Engineer: The target is the Ig-like V-type domain of mouse cell adhesion molecule CEACAM5.

Target sequence: GESVLLLVHNLPKNLQSLFWYKGVIAEEKSELIQHIIATSSSLPGPAHSGRETVYSNGSLLLQRVMQNDTGFYTLLTMSTDLKDEIAHVQLQ

Starting nanobody: EVQLVESGGGLVQPGRSLTLSCAASGFTSKIYQMGWYRQAPGKQRELVAAISDYGPYYADSVKGRFTISRDNAKNSIYLQMNSLRPEDTALYYCAAKELHRTEVYWGQGTQVTVSS

Structure prediction before any mutation:
Amino acid sequence: GESVLLLVHNLPKNLQSLFWYKGVIAEEKSELIQHIIATSSSLPGPAHSGRETVYSNGSLLLQRVMQNDTGFYTLLTMSTDLKDEIAHVQLQ
Amino acid sequence: EVQLVESGGGLVQPGRSLTLSCAASGFTSKIYQMGWYRQAPGKQRELVAAISDYGPYYADSVKGRFTISRDNAKNSIYLQMNSLRPEDTALYYCAAKELHRTEVYWGQGTQVTVSS
Repeated sequence: GESVLLLVHNLPKNLQSLFWYKGVIAEEKSELIQHIIATSSSLPGPAHSGRETVYSNGSLLLQRVMQNDTGFYTLLTMSTDLKDEIAHVQLQ
Repeated sequence: EVQLVESGGGLVQPGRSLTLSCAASGFTSKIYQMGWYRQAPGKQRELVAAISDYGPYYADSVKGRFTISRDNAKNSIYLQMNSLRPEDTALYYCAAKELHRTEVYWGQGTQVTVSS
């Protein structure tokens, strides 16, 4: 039941938006939340649970963590110059 | 099935203009971003301009001279290239990215040659 912050290191400078996913594959059904840089707003994805918050540095706060929340989370950063990046963060 | 078809390249004199076109077809997901890259012989491929729902982006070397635009009804993008210089000579590639994917799709390229 505690909160966990999934930290993001070294965000791209030309960042347009970012997506967080549950698991190792960045696909629509696993999308937790999208954060849009230009509007400083977030949009829930199909896998959104109501426990997710994305900060301006891209980090994901997950509240009320349970055993089935453990495992990998995927961050997809989408840049203005088509040089997107993918990263994985493990929640223990 | 995914196709990006470029057109509009050619040989032009310095100071003149060209318009490149790219038509996209065969995508099964929303296209998030489209753009133009170029590659001169012996050089790395470099971004020229890109466009998404959040507006255009330009490389510093072309800012003020080139304009990218999109026609959603035709699934097409255009690159208006003004005040062309010899250093703009390159093979110009259309590129596109789908939402939720890192894969970049590429066209065959269209040659732009700027010389006297």

Analyst: Every structure and outcome here comes from a prediction of the interface, not from a measurement.

Engineer: Numbering sequentially along each chain, what does G35R in the binder's CDR1 do?

Analyst: The mutant is a poorer predicted binder than the starting design. G35 only grazes target L82, and with arginine there the nanobody cannot be placed reliably on the target. Glycine has no side chain, so a long, charged one may simply not fit.

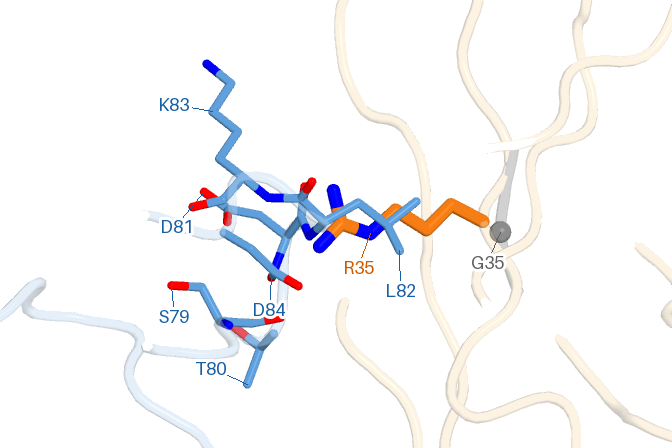
G35R is overlaid on the earlier pose near target S79 to D84, with the old residue gray, the new side chain orange and target residues blue. Throughout, dashed lines are the polar contacts of just the one model drawn; a bond that most other predictions lack is treated as absent in the text.

Engineer: What about K97W, in CDR3?

Analyst: It comes out behind in the prediction. Binder K97 lies against target L82 and D84 and forms a salt bridge with D84. Tryptophan replaces that flexible, positive side chain with a bulky, neutral ring system, and no dependable binding pose emerges. Either lost charge or added bulk could be responsible.

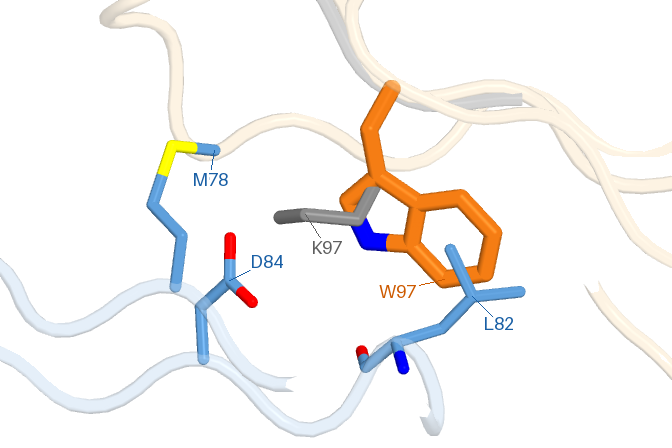
K97W is laid onto the earlier pose beside target M78, L82 and D84.

Engineer: Further along CDR3, how does H100L fare?

Analyst: That mutation is predicted to be damaging. Binder H100 rests against target F19, E28 and E31 and hydrogen-bonds to Y21. Leucine offers a nonpolar surface but cannot make that bond. Its loss is a plausible cause, though the mutant's placement is too uncertain to show what leucine touches.

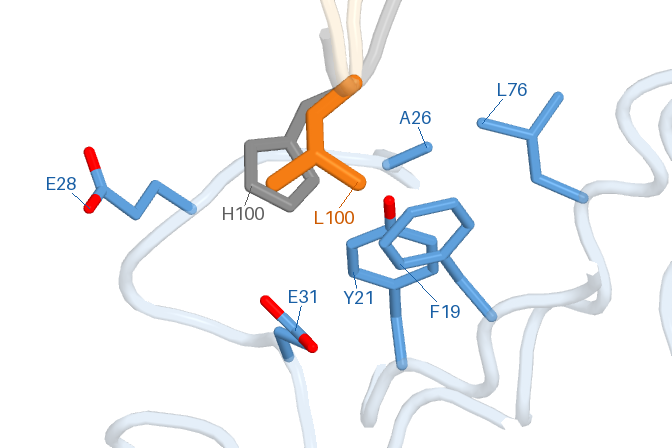
H100L is superimposed on the earlier pose among target F19, Y21, E28 and E31.

Engineer: What happens with K97V?

Analyst: It is expected to reduce affinity, and it yields no trustworthy complex. Valine is short and uncharged, so it cannot replace the salt bridge to target D84. Since a small residue falls behind as well as a large one, crowding alone is unlikely to explain this position.

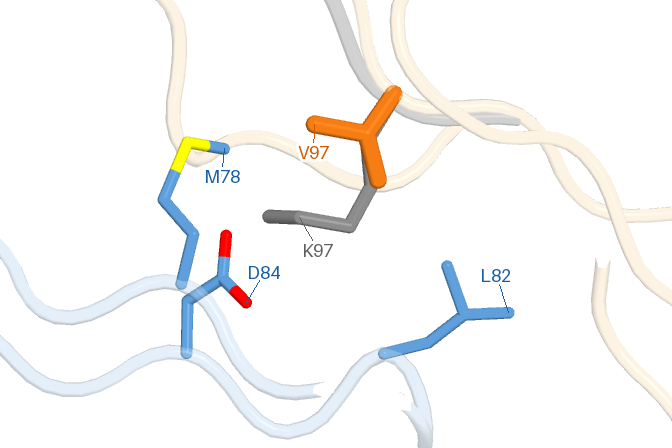
K97V is shown on the earlier pose with target M78, L82 and D84.

Engineer: And Y57L, in the binder's CDR2?

Analyst: The prediction puts it behind the starting design. Binder Y57 sits against target T80, while the leucine mutant has no well-defined docking position. Leucine removes both the aromatic ring and the polar hydroxyl, and a purely aliphatic group may be a poor partner for this threonine.

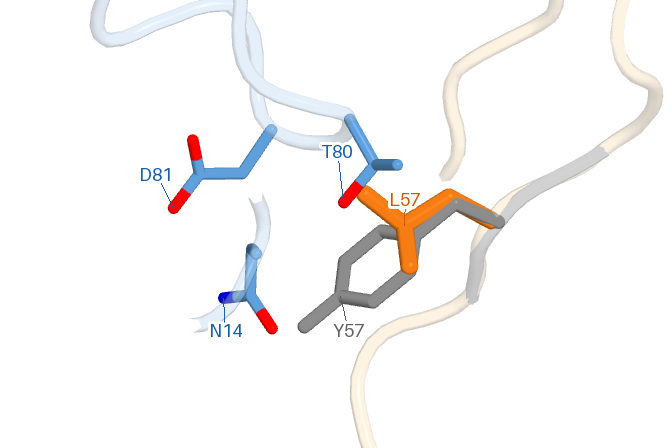
Y57L is overlaid on the earlier pose near target N14, T80 and D81.

Engineer: How does R101Y in CDR3 compare?

Analyst: It is predicted to be tolerated, with essentially no change. Binder R101 only brushes target L76, M78 and D84, and tyrosine is similarly peripheral, skimming A26, E27, L76 and M78. Neither side chain appears to contribute much. The mutation is not kept, so the starting nanobody remains the best design so far.

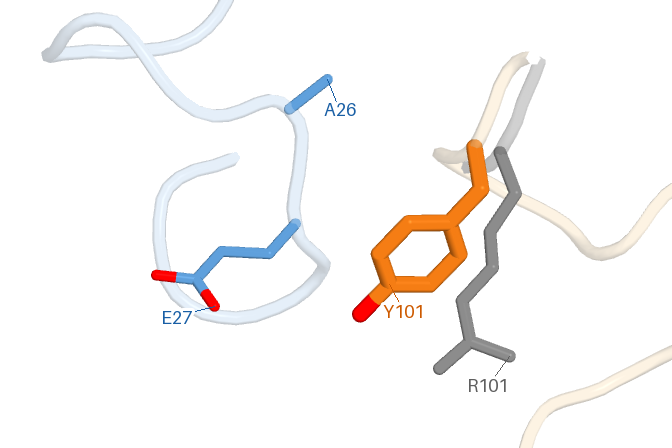
R101Y is shown with target A26 and E27.

Engineer: What does A50W do in CDR2?

Analyst: It makes a poorer predicted binder. Binder A50 has only glancing contact with target T80 and L82, and the tryptophan mutant finds no convincing pose. Light contact need not mean spare room: the space may admit a methyl group but not an indole ring.

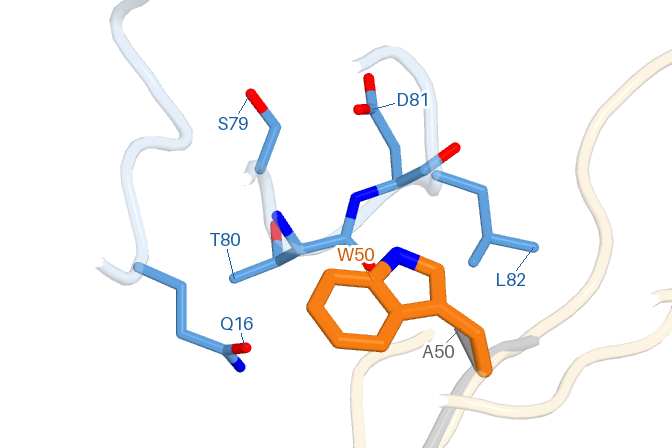
A50W is laid onto the earlier pose near target Q16 and S79 to L82.

Engineer: Back at binder position 97, what about K97M?

Analyst: This mutant also comes out behind in the prediction, with its binding mode unresolved. Methionine is an informative comparison because it resembles lysine in length and flexibility but has no charge. Tryptophan, valine and methionine all give up the salt bridge to target D84, which suggests that the positive charge is what matters.

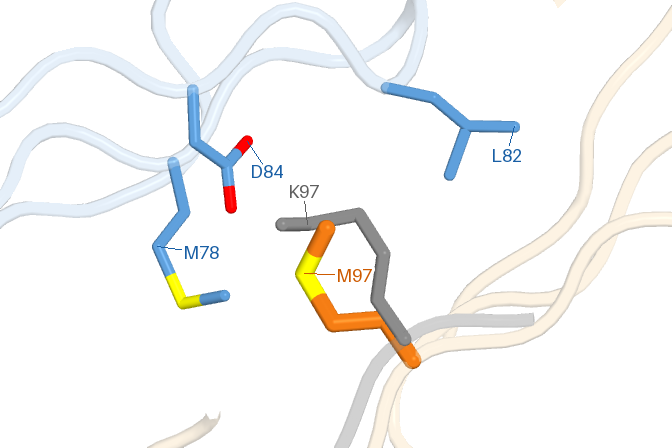
K97M is superimposed on the earlier pose beside target M78, L82 and D84.

Engineer: How does G35Y turn out?

Analyst: It is predicted to be damaging. The faint contact between binder G35 and target L82 gives way to a complex too uncertain to interpret. Tyrosine and arginine differ chemically but are both large, so lack of space is a reasonable inference. The backbone may also need glycine's conformational freedom.

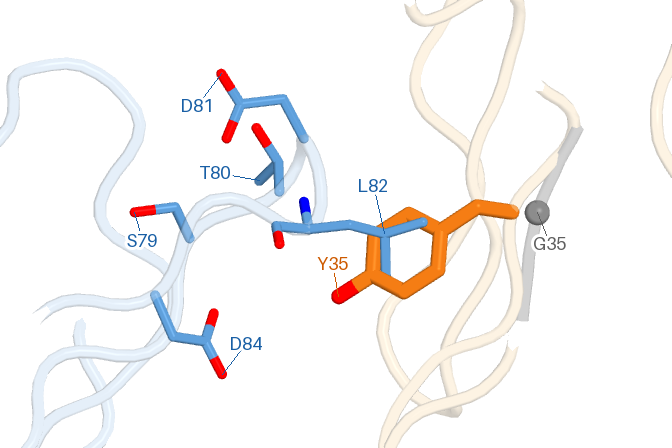
G35Y is shown on the earlier pose with target S79 to L82 and D84.

Engineer: What is the result for H100V?

Analyst: Reduced affinity is expected, and no reliable pose is found. Valine is shorter than histidine and branches close to the backbone. It may struggle to reach target F19, E28 and E31, and like leucine it has no side-chain group that could bond to Y21.

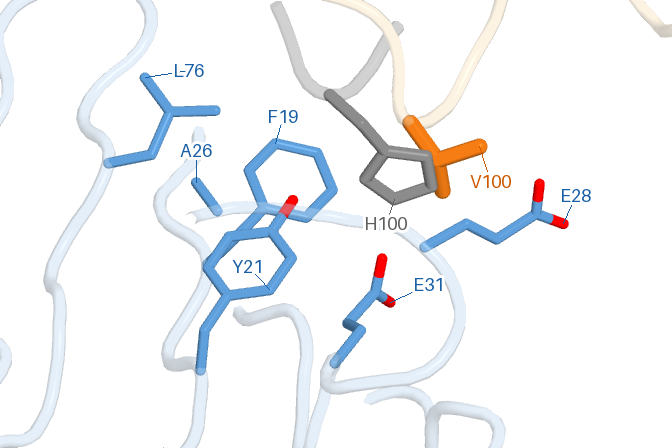
H100V is shown among target F19, Y21, E28 and E31.

Engineer: And H100D, which puts an acidic residue there?

Analyst: That is a poorer predicted binder too, without a credible arrangement on the target. Aspartate can accept hydrogen bonds, but it lacks the ring that meets target F19 and would bring negative charge near E28 and E31. Polarity alone appears insufficient.

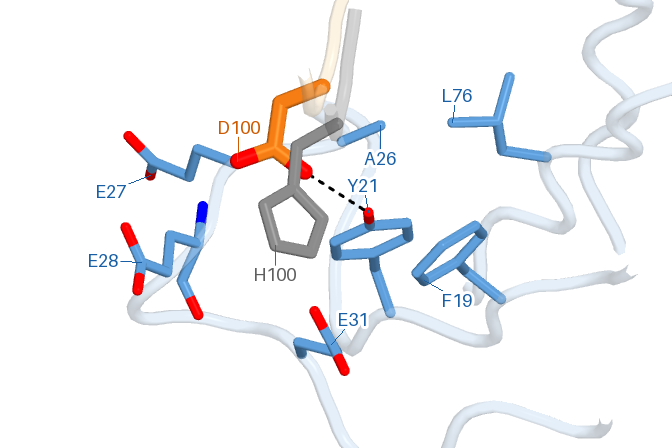
H100D is shown with target F19, Y21, E27, E28 and E31.

Engineer: What about the opposite charge, H100R?

Analyst: It falls behind in the prediction. Arginine might seem suited to target E28 and E31, yet the mutant gives no secure pose to support such a pairing. Its polar group lies much farther from the backbone than histidine's, so it may miss the geometry needed at target F19 and Y21.

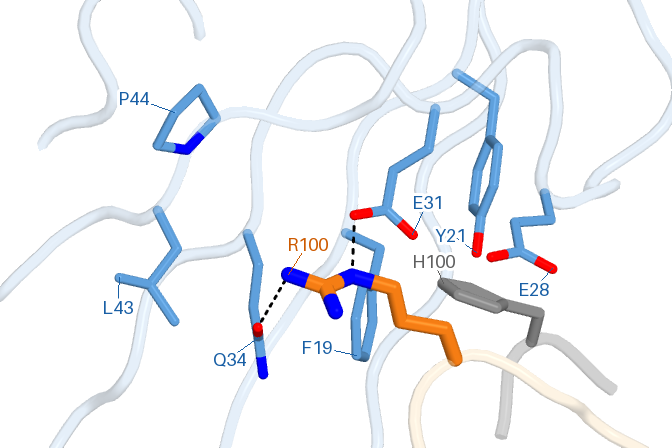
H100R is shown near target F19, Y21, E28, E31 and Q34.

Engineer: How does H100F do?

Analyst: It is expected to reduce affinity, and its placement is again doubtful. Phenylalanine keeps a flat ring but lacks the nitrogens that let histidine bond to target Y21. Taken together, the mutants at this position suggest a need for both a compact ring and a well-placed hydrogen-bonding group. The starting nanobody is still the best design so far.

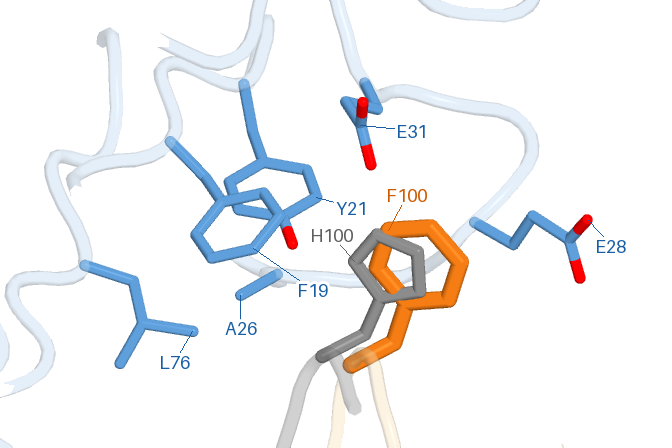
H100F is shown beside target F19, Y21, E28 and E31.

Engineer: What happens with Y57N in CDR2?

Analyst: It is a far better predicted binder and becomes the best design so far. Tyrosine simply leans on target T80. Asparagine keeps that contact and hydrogen-bonds to both the side chain and the backbone of T80. Elsewhere, binder K97 gains packing against target M78.

Leucine is similar in size to asparagine and is predicted to be damaging here, so shrinking the side chain is not enough. The likely advantage is the short amide, which can donate and accept hydrogen bonds at a suitable distance from T80.

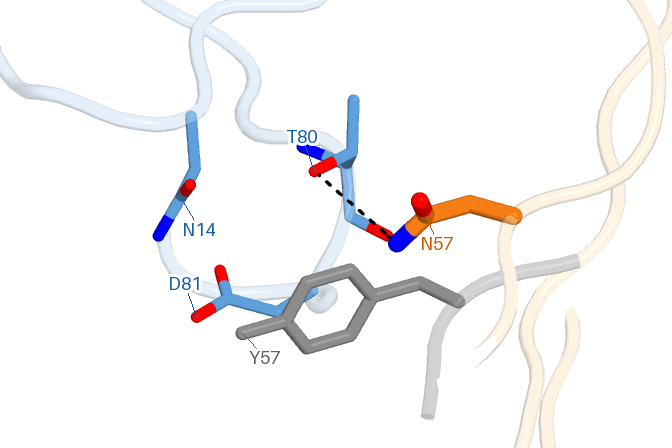
Y57N is shown with target N14, T80 and D81.

Engineer: With Y57N carried forward, what does L99I in CDR3 do?

Analyst: It is predicted to be advantageous, and it joins Y57N in the best design so far. Leucine and isoleucine both lie against target F19, so the contacts do not explain the gain. Isoleucine branches nearer the backbone and might favor a useful loop shape, but that is conjecture.

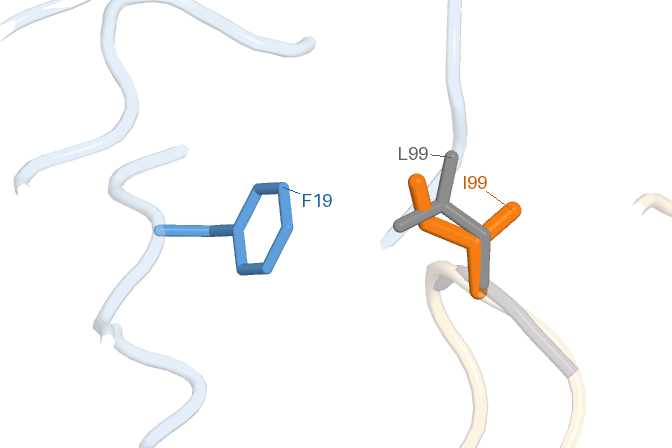
L99I is shown beside target F19.

Engineer: On top of Y57N and L99I, how does Y32Q in CDR1 fare?

Analyst: It comes out far ahead in the prediction and is kept. Binder Y32 hydrogen-bonds to target S17 and rests against M78, whereas glutamine retains only the M78 contact. The gains appear elsewhere: binder Y54 now meets target M78, and binder T102 picks up packing against target E85 and I86. Meanwhile, binder I99 loses its packing with target F19, as does binder H100 with target E31.

Replacing a rigid ring with a slimmer, flexible side chain may let the nanobody settle differently against the target's strands. A mutation can therefore give up a hydrogen bond and still improve the predicted interface as a whole.

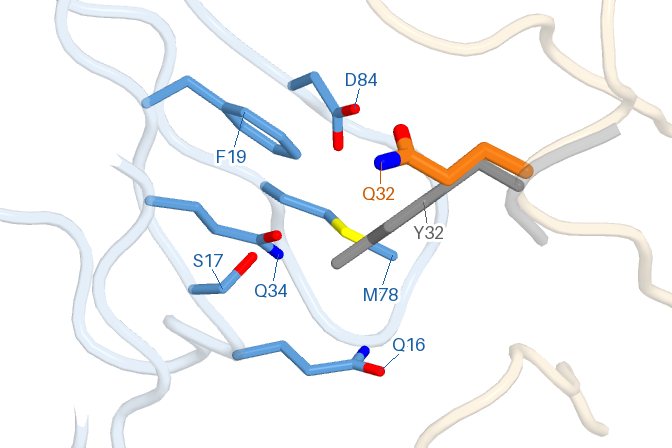
Y32Q is shown with target Q16, S17, F19, Q34, M78 and D84.

Engineer: Which design is best overall?

Analyst: The nanobody carrying Y32Q, Y57N and L99I is a far better predicted binder than the start, and its interface is modelled with confidence.

Final sequence: EVQLVESGGGLVQPGRSLTLSCAASGFTSKIQQMGWYRQAPGKQRELVAAISDYGPNYADSVKGRFTISRDNAKNSIYLQMNSLRPEDTALYYCAAKEIHRTEVYWGQGTQVTVSS

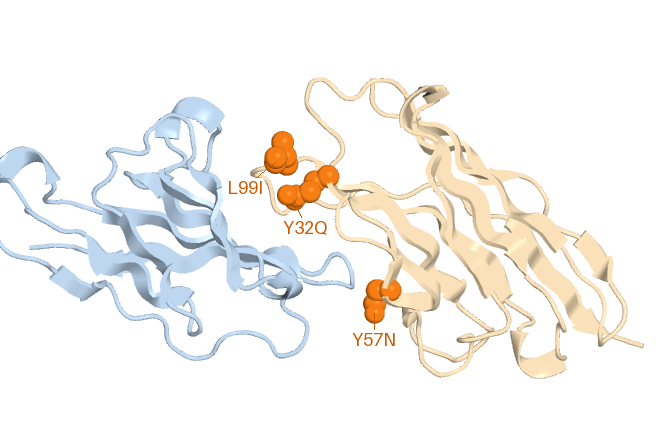
The final complex shows the target in pale blue and the binder in pale orange, with the side chains changed by Y32Q, Y57N and L99I as orange spheres.

Engineer: What does this target want from a binder?

Analyst: The predictions favor polar partners along the target's S79 to D84 stretch. Binder Q33 bonds to the backbone of target S79 and T80, and the short amide of binder N57 engages T80. From the framework, Y37 bonds to the backbone of target D81 while L47 packs against that residue. Binder position 97 favors a long, positive lysine, which lies on target L82 and pairs with D84.

Around target F19 and Y21, the preference is for histidine at binder position 100, combining ring packing with a hydrogen bond. On the strands, binder S52 bonds to target Q16, while binder Y54 bonds to target Q34 and covers Q16, I36 and M78. Binder T102 lies against target L76 and D84 to I86. The roles of unmutated residues rest on modelled contacts alone.

Within the binder, the predictions also prefer glutamine to tyrosine at 32 and isoleucine to leucine at 99, and they accept either arginine or tyrosine at 101. They disfavor bulky residues at 35 and 50, leucine at 57, uncharged replacements for K97, and substitutes for H100 that offer only part of its chemistry.